# Substitutions in a minibinder against chloroplast ribosomal protein S9

The starting design is a 72-residue minibinder with three helices and two strands, set against the chloroplastic 30S ribosomal protein S9.

Starting design: SLYEELLALFDDEEDFEEFASDFSAFYEIDGEGDIVPIVDDDDDDFSEEEMAEAFRENAREFAEFLRERRRQ

Target: MPESQYVQVFGKKKTATAVAVAKQGRGLIKVNGQPIENLEPEVLRYKAFEPVLIVGQEQFASLDIRIRVKGGGITAQIYAIRAAIAKSIVAYHAKYVDESSKNKLRAQLMAYDRNLLVSDPRRREPKKYGGRGARARFQKSYR

Co-folded model of the target and the binder:
């Protein structure tokens, strides 16, 4: 059986999280089972596609990227997808190509927008539940 | 249980709560209160076992991300 060369990454924006897998393929990017070209509205579609535009479509022509995104609002999901795509190409080159090409891609993406690869370092304000939030949700499992 | 495994990956409960909140759409809580990763049938590229392992990998990476953020 052929061994699959793939990477797995995640992107997040606020409460939106996108998990992505990238493997060798023919340049297909799918979001929740639909081609990325089907994203609406068109302005947000271009935003999600920015990593491809920045580093060049040729870098993605040999990859298939499968993205699942959930949580948050429509705009936040697009930014999570955007980050997941950027991290995918960098991670793929780090693992299966070489360090030089990875550093070049990373530098291109960072120069355009640090948020493609680096999440906001600031923490959200803590909940005021006095530590009861997660415990309340998993109360049976605490046993 | 998966809950206990995931809790152990994080330095404290606050970090685990951030993971649990941010990834809440990718798991369920079963009748016994344990974490069960959600596996969608819409994509046939990966098995249920692979998707469950992917969930664990995401948790490990998120825990390390939070540790790095704290070092800043």
């Amino acid at each position: 059986m052929p061994e699959s060369q793939y990477v797995q990454v995640f992107g997040k924006k606020k409460t939106a999280t996108a998990v992505a897998v990238a493997k060798q393929g023919r340049g297909l990017i799918k979001v929740n089972g639909q081609p990325i070209e089907n994203l609406e509205p068109e302005v947000l579609r271009y935003k999600a596609f920015e990593p491809v535009l920045i580093v060049g479509q040729e870098q993605f022509a040999s990859l298939d990227i499968r993205i699942r995104v959930k949580g948050g609002g429509i705009t936040a999901q697009i930014y999570a997808i955007r980050a997941a795509i950027a991290k995918s190409i960098v991670a793929y080159h780090a693992k299966y190509v070489d360090e030089s090409s990875k550093n070049k891609l990373r530098a291109q993406l960072m120069a355009y927008d640090r948020n493609l690869l680096v999440s906001d370092p600031r923490r959200r304000e803590p909940k005021k539940y006095g530590g009861r939030g997660a415990r309340a949700r998993f109360q049976k499992s605490y046993r | 249980s998966l809950y206990e495994e995931l809790l152990a990956l994080f330095d404290d409960e606050e970090d685990f709560e951030e993971f649990a909140s941010d990834f809440s759409a990718f798991y369920e809580i079963d009748g016994e209160g344990d974490i069960v990763p959600i596996v969608d049938d819409d994509d046939d590229d990966f098995s249920e076992e692979e998707m469950a392992e992917a969930f664990r990998e995401n948790a490990r990476e998120f825990a390390e991300f939070l540790r790095e953020r704290r070092r800043q």

Binder helix 2 lays Phe23 and Phe26 across the target's strands at Thr17 and Val19, while helix 3 runs past target Gln8 and Phe10. Binder Tyr3, Phe16, Tyr27, Ile29 and Ile35 gather around target Phe138, and an acidic binder loop faces target Lys23, Arg66 and Arg68.

All structures and effects on binding described here are computed predictions, not laboratory measurements. Each round is compared with the baseline, the best design so far. Residues belong to the binder unless marked as the target's.

## Round 1: Glu53Phe

What does Glu53Phe do in helix 3?

Result: It ranks lower and is dropped. The glutamate has no steady target contact, and the variant cannot be placed confidently, so contacts offer no explanation.

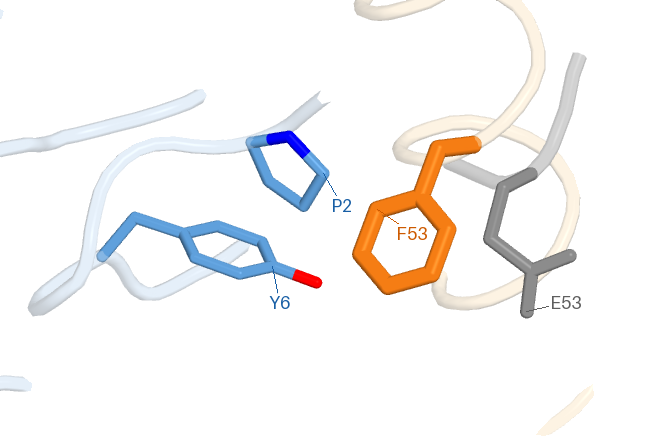
Glu53Phe with target Pro2 and Tyr6; close-ups show the old side chain gray, the new one orange and target residues blue. Only one of the repeated predictions is pictured each time, with dashes for its possible hydrogen bonds; the text counts only contacts that most of the models share.

## Round 2: Phe46Met

How does the loop substitution Phe46Met fare?

Result: It is predicted to be deleterious, so Phe46 stays. The ring rests on target Val21, whereas the methionine variant has no reliable pose. A flexible chain may substitute poorly for that flat surface.

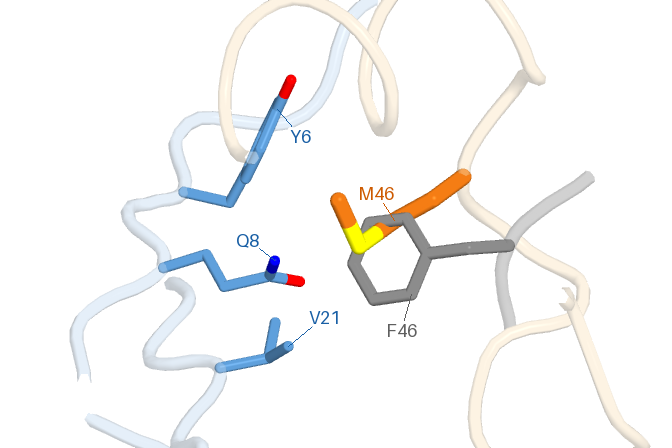
Phe46Met with target Tyr6, Gln8 and Val21.

## Round 3: Ile38Arg, Phe46Ala, Phe62Tyr

What follows from Ile38Arg and Phe46Ala in the loop, with Phe62Tyr in helix 3?

Result: The set comes out behind in the prediction and is discarded, its placement uncertain. Ile38 has no steady partner, but Phe46 meets target Val21 and Phe62 meets target Phe10 and Lys12. Removing one ring or adding a hydroxyl to the other could disturb that packing.

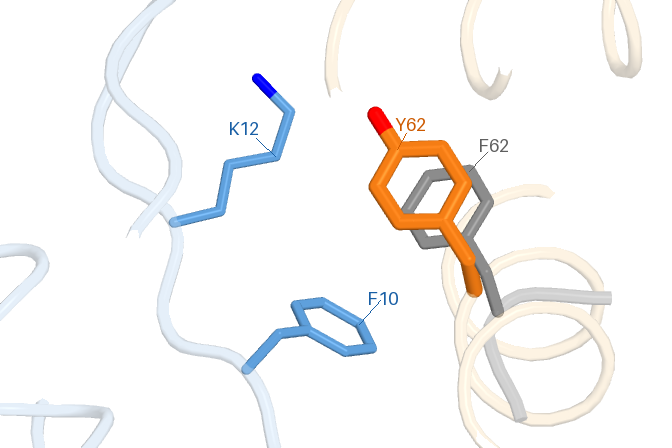
Phe62Tyr with target Phe10 and Lys12.

## Round 4: Tyr3Met, Asp45Glu, Arg69Trp

How do Tyr3Met in helix 1, Asp45Glu in the loop and Arg69Trp in helix 3 compare with the baseline?

Result: They rank lower and are not kept. The original residues touch target Phe138 and Tyr142 (Tyr3), Lys23 (Asp45, by a salt bridge) and Pro121 (Arg69). No dependable pose emerges, and blame cannot be divided.

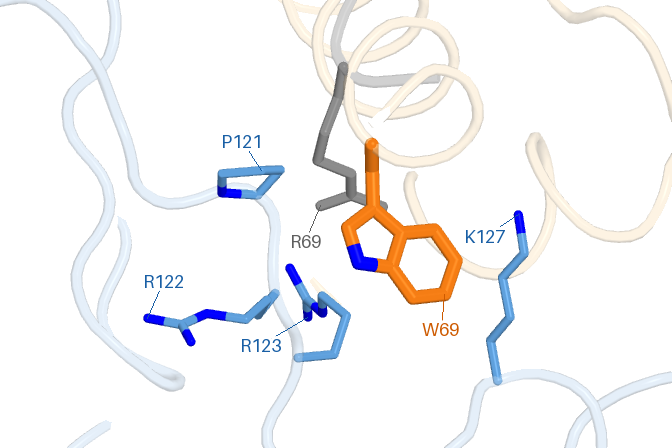
Arg69Trp with target Pro121, Arg122, Arg123 and Lys127.

## Round 5: Glu14Tyr, Gly33Tyr, Asp42Tyr

What happens with Glu14Tyr in helix 2, Gly33Tyr in strand 2 and Asp42Tyr in the loop?

Result: The trio is expected to hurt, and the starting design stands. The original residues only graze the target, Gly33 near target Phe138. Bulky rings may not fit these margins, though the variant's position is too uncertain to tell.

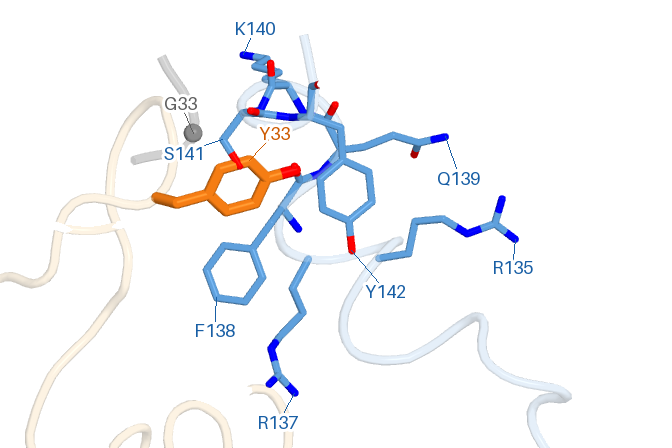
Gly33Tyr, with the variant laid onto the earlier pose, beside target Phe138, Lys140 and Ser141.

## Round 6: Phe55Leu, Glu57Val, Asn58Val

How does helix 3 respond to Phe55Leu, Glu57Val and Asn58Val?

Result: The variant comes out far ahead in the prediction and becomes the baseline. Where the polar residues only brushed the target, Val57 packs against target Gln8 and Val58 against target Val9 and Phe10. Met51 also gains contact with target Arg68, while position 55 has no steady partner either way. Compact nonpolar side chains probably suit this strand, but no substitution is tested alone.

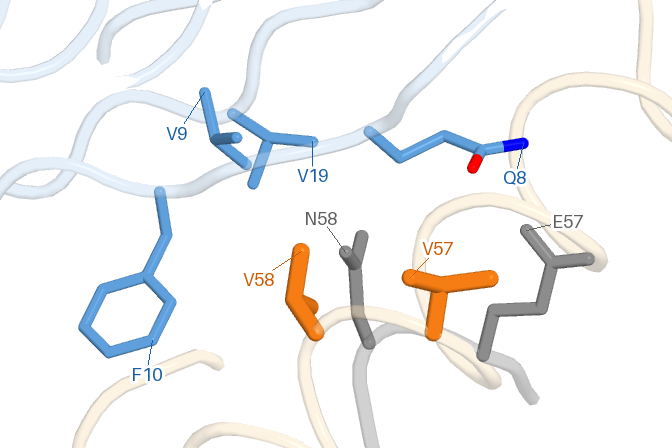
Asn58Val and Glu57Val with target Gln8, Val9, Phe10 and Val19.

## Round 7: Met51Tyr

What is the effect of Met51Tyr in helix 3?

Result: Tyrosine is inferior by the score, so Met51 remains. Methionine lies against target Arg68, whereas tyrosine only skims target Arg66 and Arg68. A flexible chain may follow the arginine better than a rigid ring.

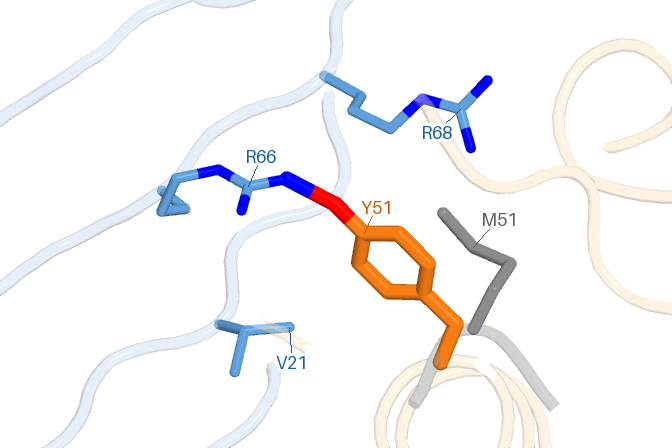
Met51Tyr with target Val21, Arg66 and Arg68.

## Round 8: Glu14Lys

What does the charge reversal Glu14Lys do in helix 2?

Result: It ranks lower and is set aside. Neither residue holds a target contact, and Asp40 even gains a salt bridge to target Arg68, so contacts do not explain the loss. Positive charge may be unwelcome near this basic target.

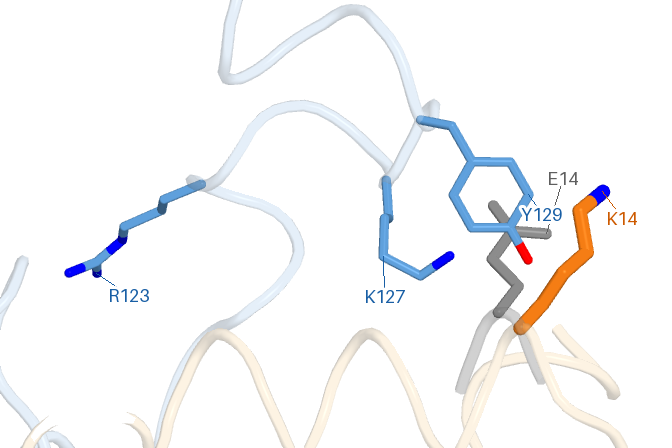
Glu14Lys with target Arg123, Lys127 and Tyr129.

## Round 9: Glu61Gln

How does Glu61Gln, from acid to amide in helix 3, fare?

Result: It is predicted to be beneficial and joins the baseline. Glutamate scarcely reaches target Val9 and Phe10; glutamine packs against that phenylalanine and hydrogen-bonds to the backbone of target Gln8. The amide can donate a hydrogen bond, which the carboxylate cannot, and this may outweigh the loss of Asp22's salt bridge to target Arg124.

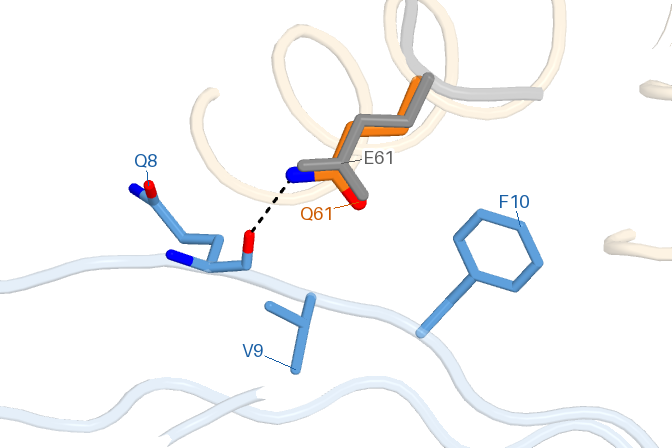
Glu61Gln with target Gln8, Val9 and Phe10.

## Round 10: Val58Ile

What comes of adding a carbon in helix 3 with Val58Ile?

Result: The change is predicted to be neutral, and valine stays. Isoleucine keeps target Gln8, Val9 and Phe10 and also reaches target Val19. The pose shifts, with Ile29 gaining target Arg137 and Gln61 losing target Phe10, so gains and losses may cancel.

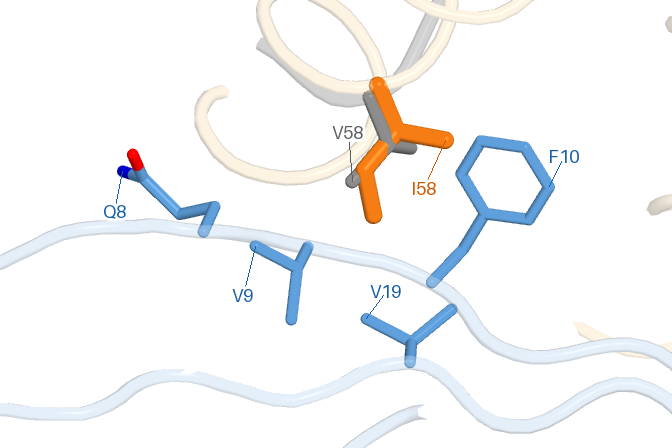
Val58Ile with target Gln8, Val9, Phe10 and Val19.

## Round 11: Asp45Met, Val57Ala, Val58Ser

What about Asp45Met in the loop, with Val57Ala and Val58Ser in helix 3?

Result: This variant ranks far lower and is rejected. Position 45 trades its salt bridge to target Lys30 and contacts with target Arg66 for target Lys23 and Asp64. Ala57 hardly reaches target Gln8, and Ser58 hydrogen-bonds to it in place of valine's broader packing. The binder shifts, and Glu50 loses its salt bridge to target Arg66. Lost packing and lost charge pairing could both contribute.

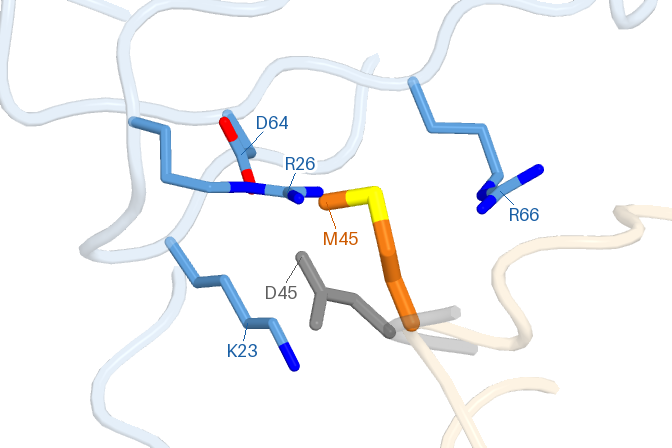
Asp45Met, with the old binder laid onto the new pose, beside target Lys23, Arg26, Asp64 and Arg66.

## Round 12: Glu13Arg, Phe26Tyr, Phe62Arg

How do Glu13Arg and Phe26Tyr in helix 2 combine with Phe62Arg in helix 3?

Result: They come out far behind in the prediction, with no trustworthy pose, and are dropped. In the baseline, Glu13 grazes target Arg135, Phe26 nestles among target Thr17, Val19, Arg68 and Lys70, and Phe62 covers target Phe10. Polar groups may be costly at those two packed sites.

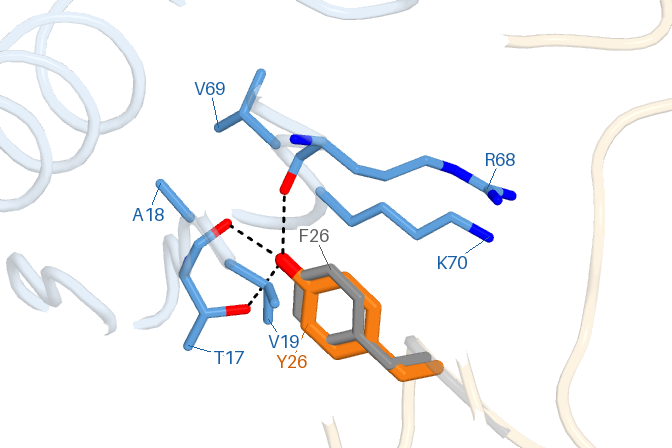
Phe26Tyr with target Thr17, Val19, Arg68 and Lys70.

## Round 13: Phe26Ile, Glu32Gln, Gln61Tyr

Where do Phe26Ile in helix 2, Glu32Gln in a loop and Gln61Tyr in helix 3 leave the design?

Result: It is far inferior by the score, and the baseline holds. Glu32 only brushes target Tyr142, so shrinking Phe26 or removing the amide that bonds to target Gln8 seems a likelier cause. The variant's own contacts cannot be modelled confidently.

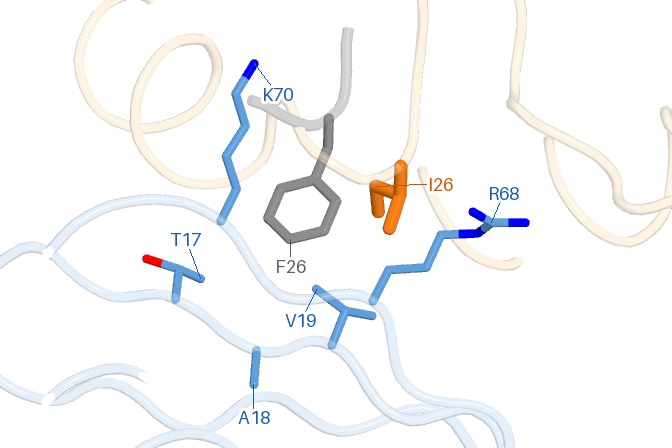
Phe26Ile with target Thr17, Val19, Arg68 and Lys70.

## Round 14: Ser1Ala, Glu4Leu, Glu13Asn

What do Ser1Ala, Glu4Leu and Glu13Asn do toward the amino terminus?

Result: They are expected to hurt and are left out. Positions 1 and 4 lack steady target contacts before and after, and position 13 loses a faint touch on target Arg135. The pose shifts, but the contacts explain little.

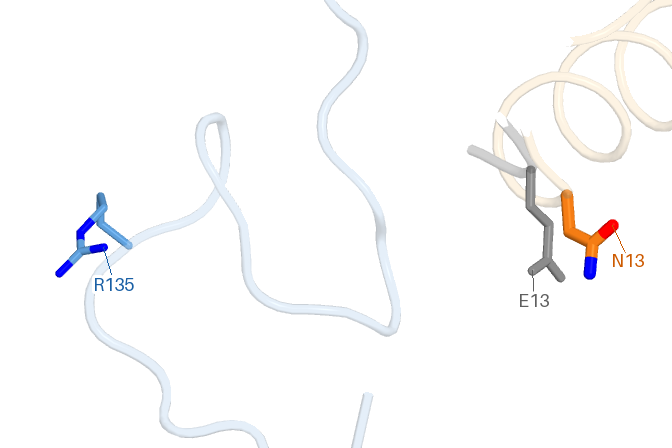
Glu13Asn with target Arg135.

## Round 15: Ile35Leu

How does the isomer swap Ile35Leu fare in strand 2?

Result: It ranks about level, so Ile35 is retained. Leucine loses the packing against target Phe138 while Asp22 regains its salt bridge to target Arg124, possibly an even trade.

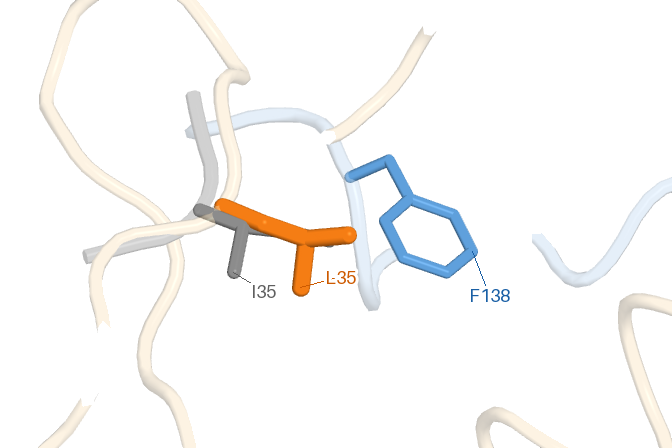
Ile35Leu with target Phe138.

## Round 16: Glu14Gln

What happens when Glu14Gln removes a charge from helix 2?

Result: The prediction is essentially unchanged, and Glu14 stays. Only a glancing contact with target Lys127 disappears. Together with round 8, this suggests that losing the negative charge matters less than adding a positive one.

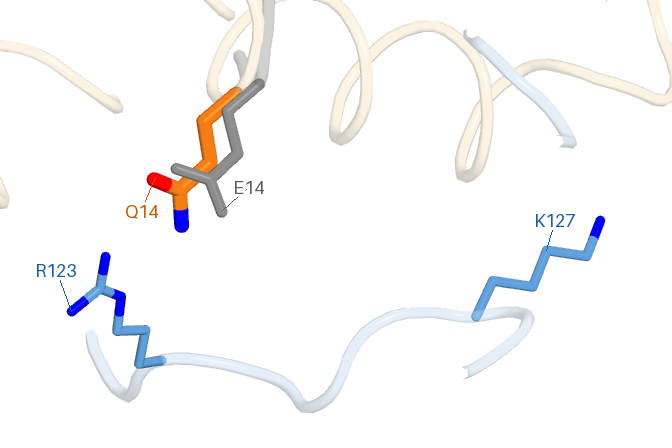
Glu14Gln with target Arg123 and Lys127.

## Round 17: Ala20Ile, Asp44Glu, Arg69Gln

What is the effect of Ala20Ile in helix 2, Asp44Glu in the loop and Arg69Gln in helix 3?

Result: The combination is predicted to be deleterious and is not adopted. Positions 20 and 44 hold no target contact in either design. Gln69 stays against target Pro121 and removes a like charge near target Arg123, while Glu18 gains a salt bridge to target Arg124. These seemingly favorable changes leave the outcome unexplained.

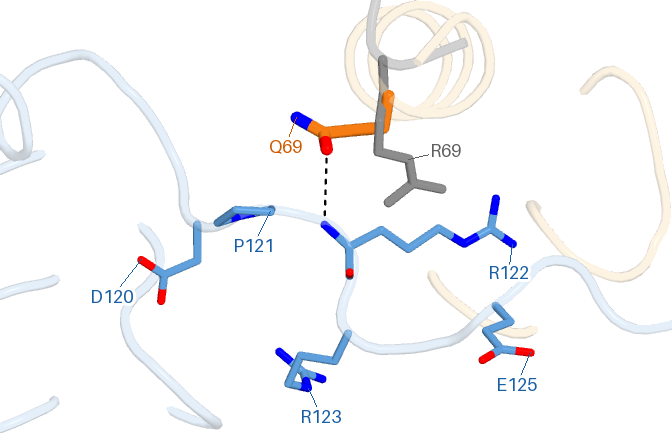
Arg69Gln with target Asp120, Pro121 and Arg123.

## Round 18: Asp22Ala, Ala25Gly, Glu53Phe

How do Asp22Ala and Ala25Gly in helix 2 fare alongside Glu53Phe in helix 3?

Result: They rank higher, and all three enter the baseline. Ala22 gives up the salt bridge to target Lys12 but still packs there and keeps the backbone hydrogen bond to target Thr17. Gly25 retains only light contact with target Lys70, while Phe53 packs against target Gln8, which glutamate merely grazed. Glu53Phe alone ranks lower in round 1, so its effect may depend on the surrounding sequence, or its companions may supply the gain.

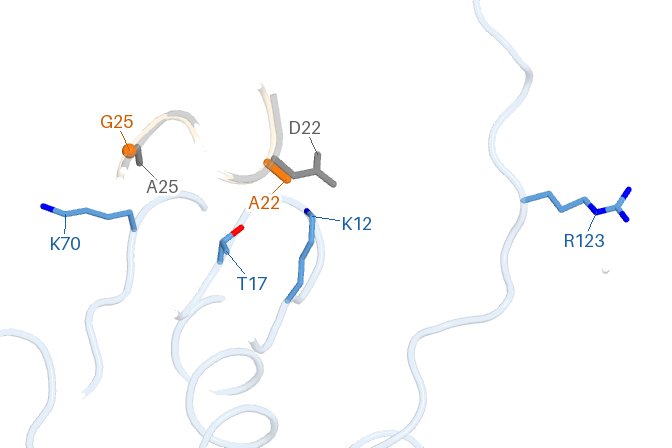
Asp22Ala and Ala25Gly with target Lys12, Thr17, Lys70 and Arg123.

## Round 19: Gly25Ala, Phe53Glu, Val58Met

What follows from the reversions Gly25Ala and Phe53Glu, together with Val58Met in helix 3?

Result: The variant falls far behind in the prediction and is discarded. It has no convincing placement to compare with Gly25 near target Lys70, Phe53 on target Gln8, or Val58 on target Gln8, Val9 and Phe10. Methionine may be too long for valine's site, but the reversions could also matter.

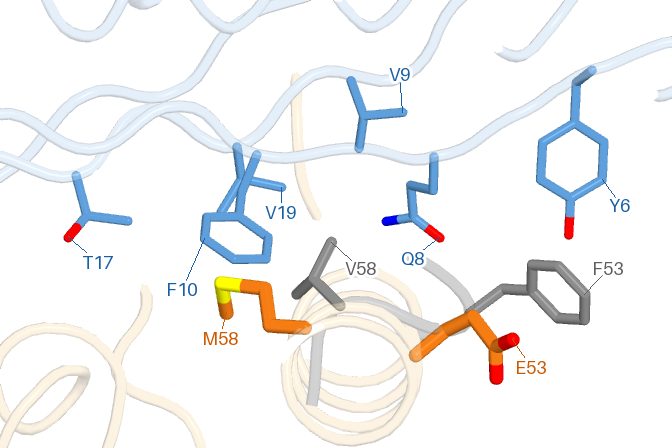
Val58Met and Phe53Glu with target Tyr6, Gln8, Val9, Phe10 and Val19.

## The final design and what the target wants

The best design comes from round 18. It carries Asp22Ala, Ala25Gly, Glu53Phe, Phe55Leu, Glu57Val, Asn58Val and Glu61Gln, ranks far above the start, and has a confidently predicted interface.

Final design: SLYEELLALFDDEEDFEEFASAFSGFYEIDGEGDIVPIVDDDDDDFSEEEMAFALRVVARQFAEFLRERRRQ

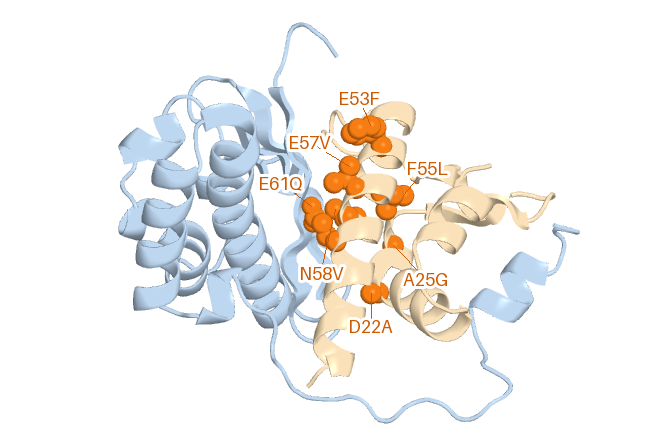
The final complex, with the target pale blue, the binder pale orange and side chains that differ from the start as orange spheres.

The predictions favor close packing along target Gln8, Val9 and Phe10: valine at binder position 57, valine or isoleucine at 58, and glutamine at 61 to bond with the target backbone. They favor keeping phenylalanine at 46, over target Val21, and flexible methionine at 51, against target Arg68. Phenylalanine at 26 and 62 also appears preferable, though only grouped substitutions test it; the same caution applies to Val57 and to small residues at 22 and 25 paired with Phe53.

Phe23 and the nonpolar cluster around target Phe138 carry much of the remaining modelled interface, while acidic Asp44 and Glu50 pair with target Arg68 and Arg66, respectively. The predictions disfavor lysine at 14, methionine at 46 and tyrosine at 51, along with combinations that replace Phe26, make position 62 more polar, or put serine or methionine at 58.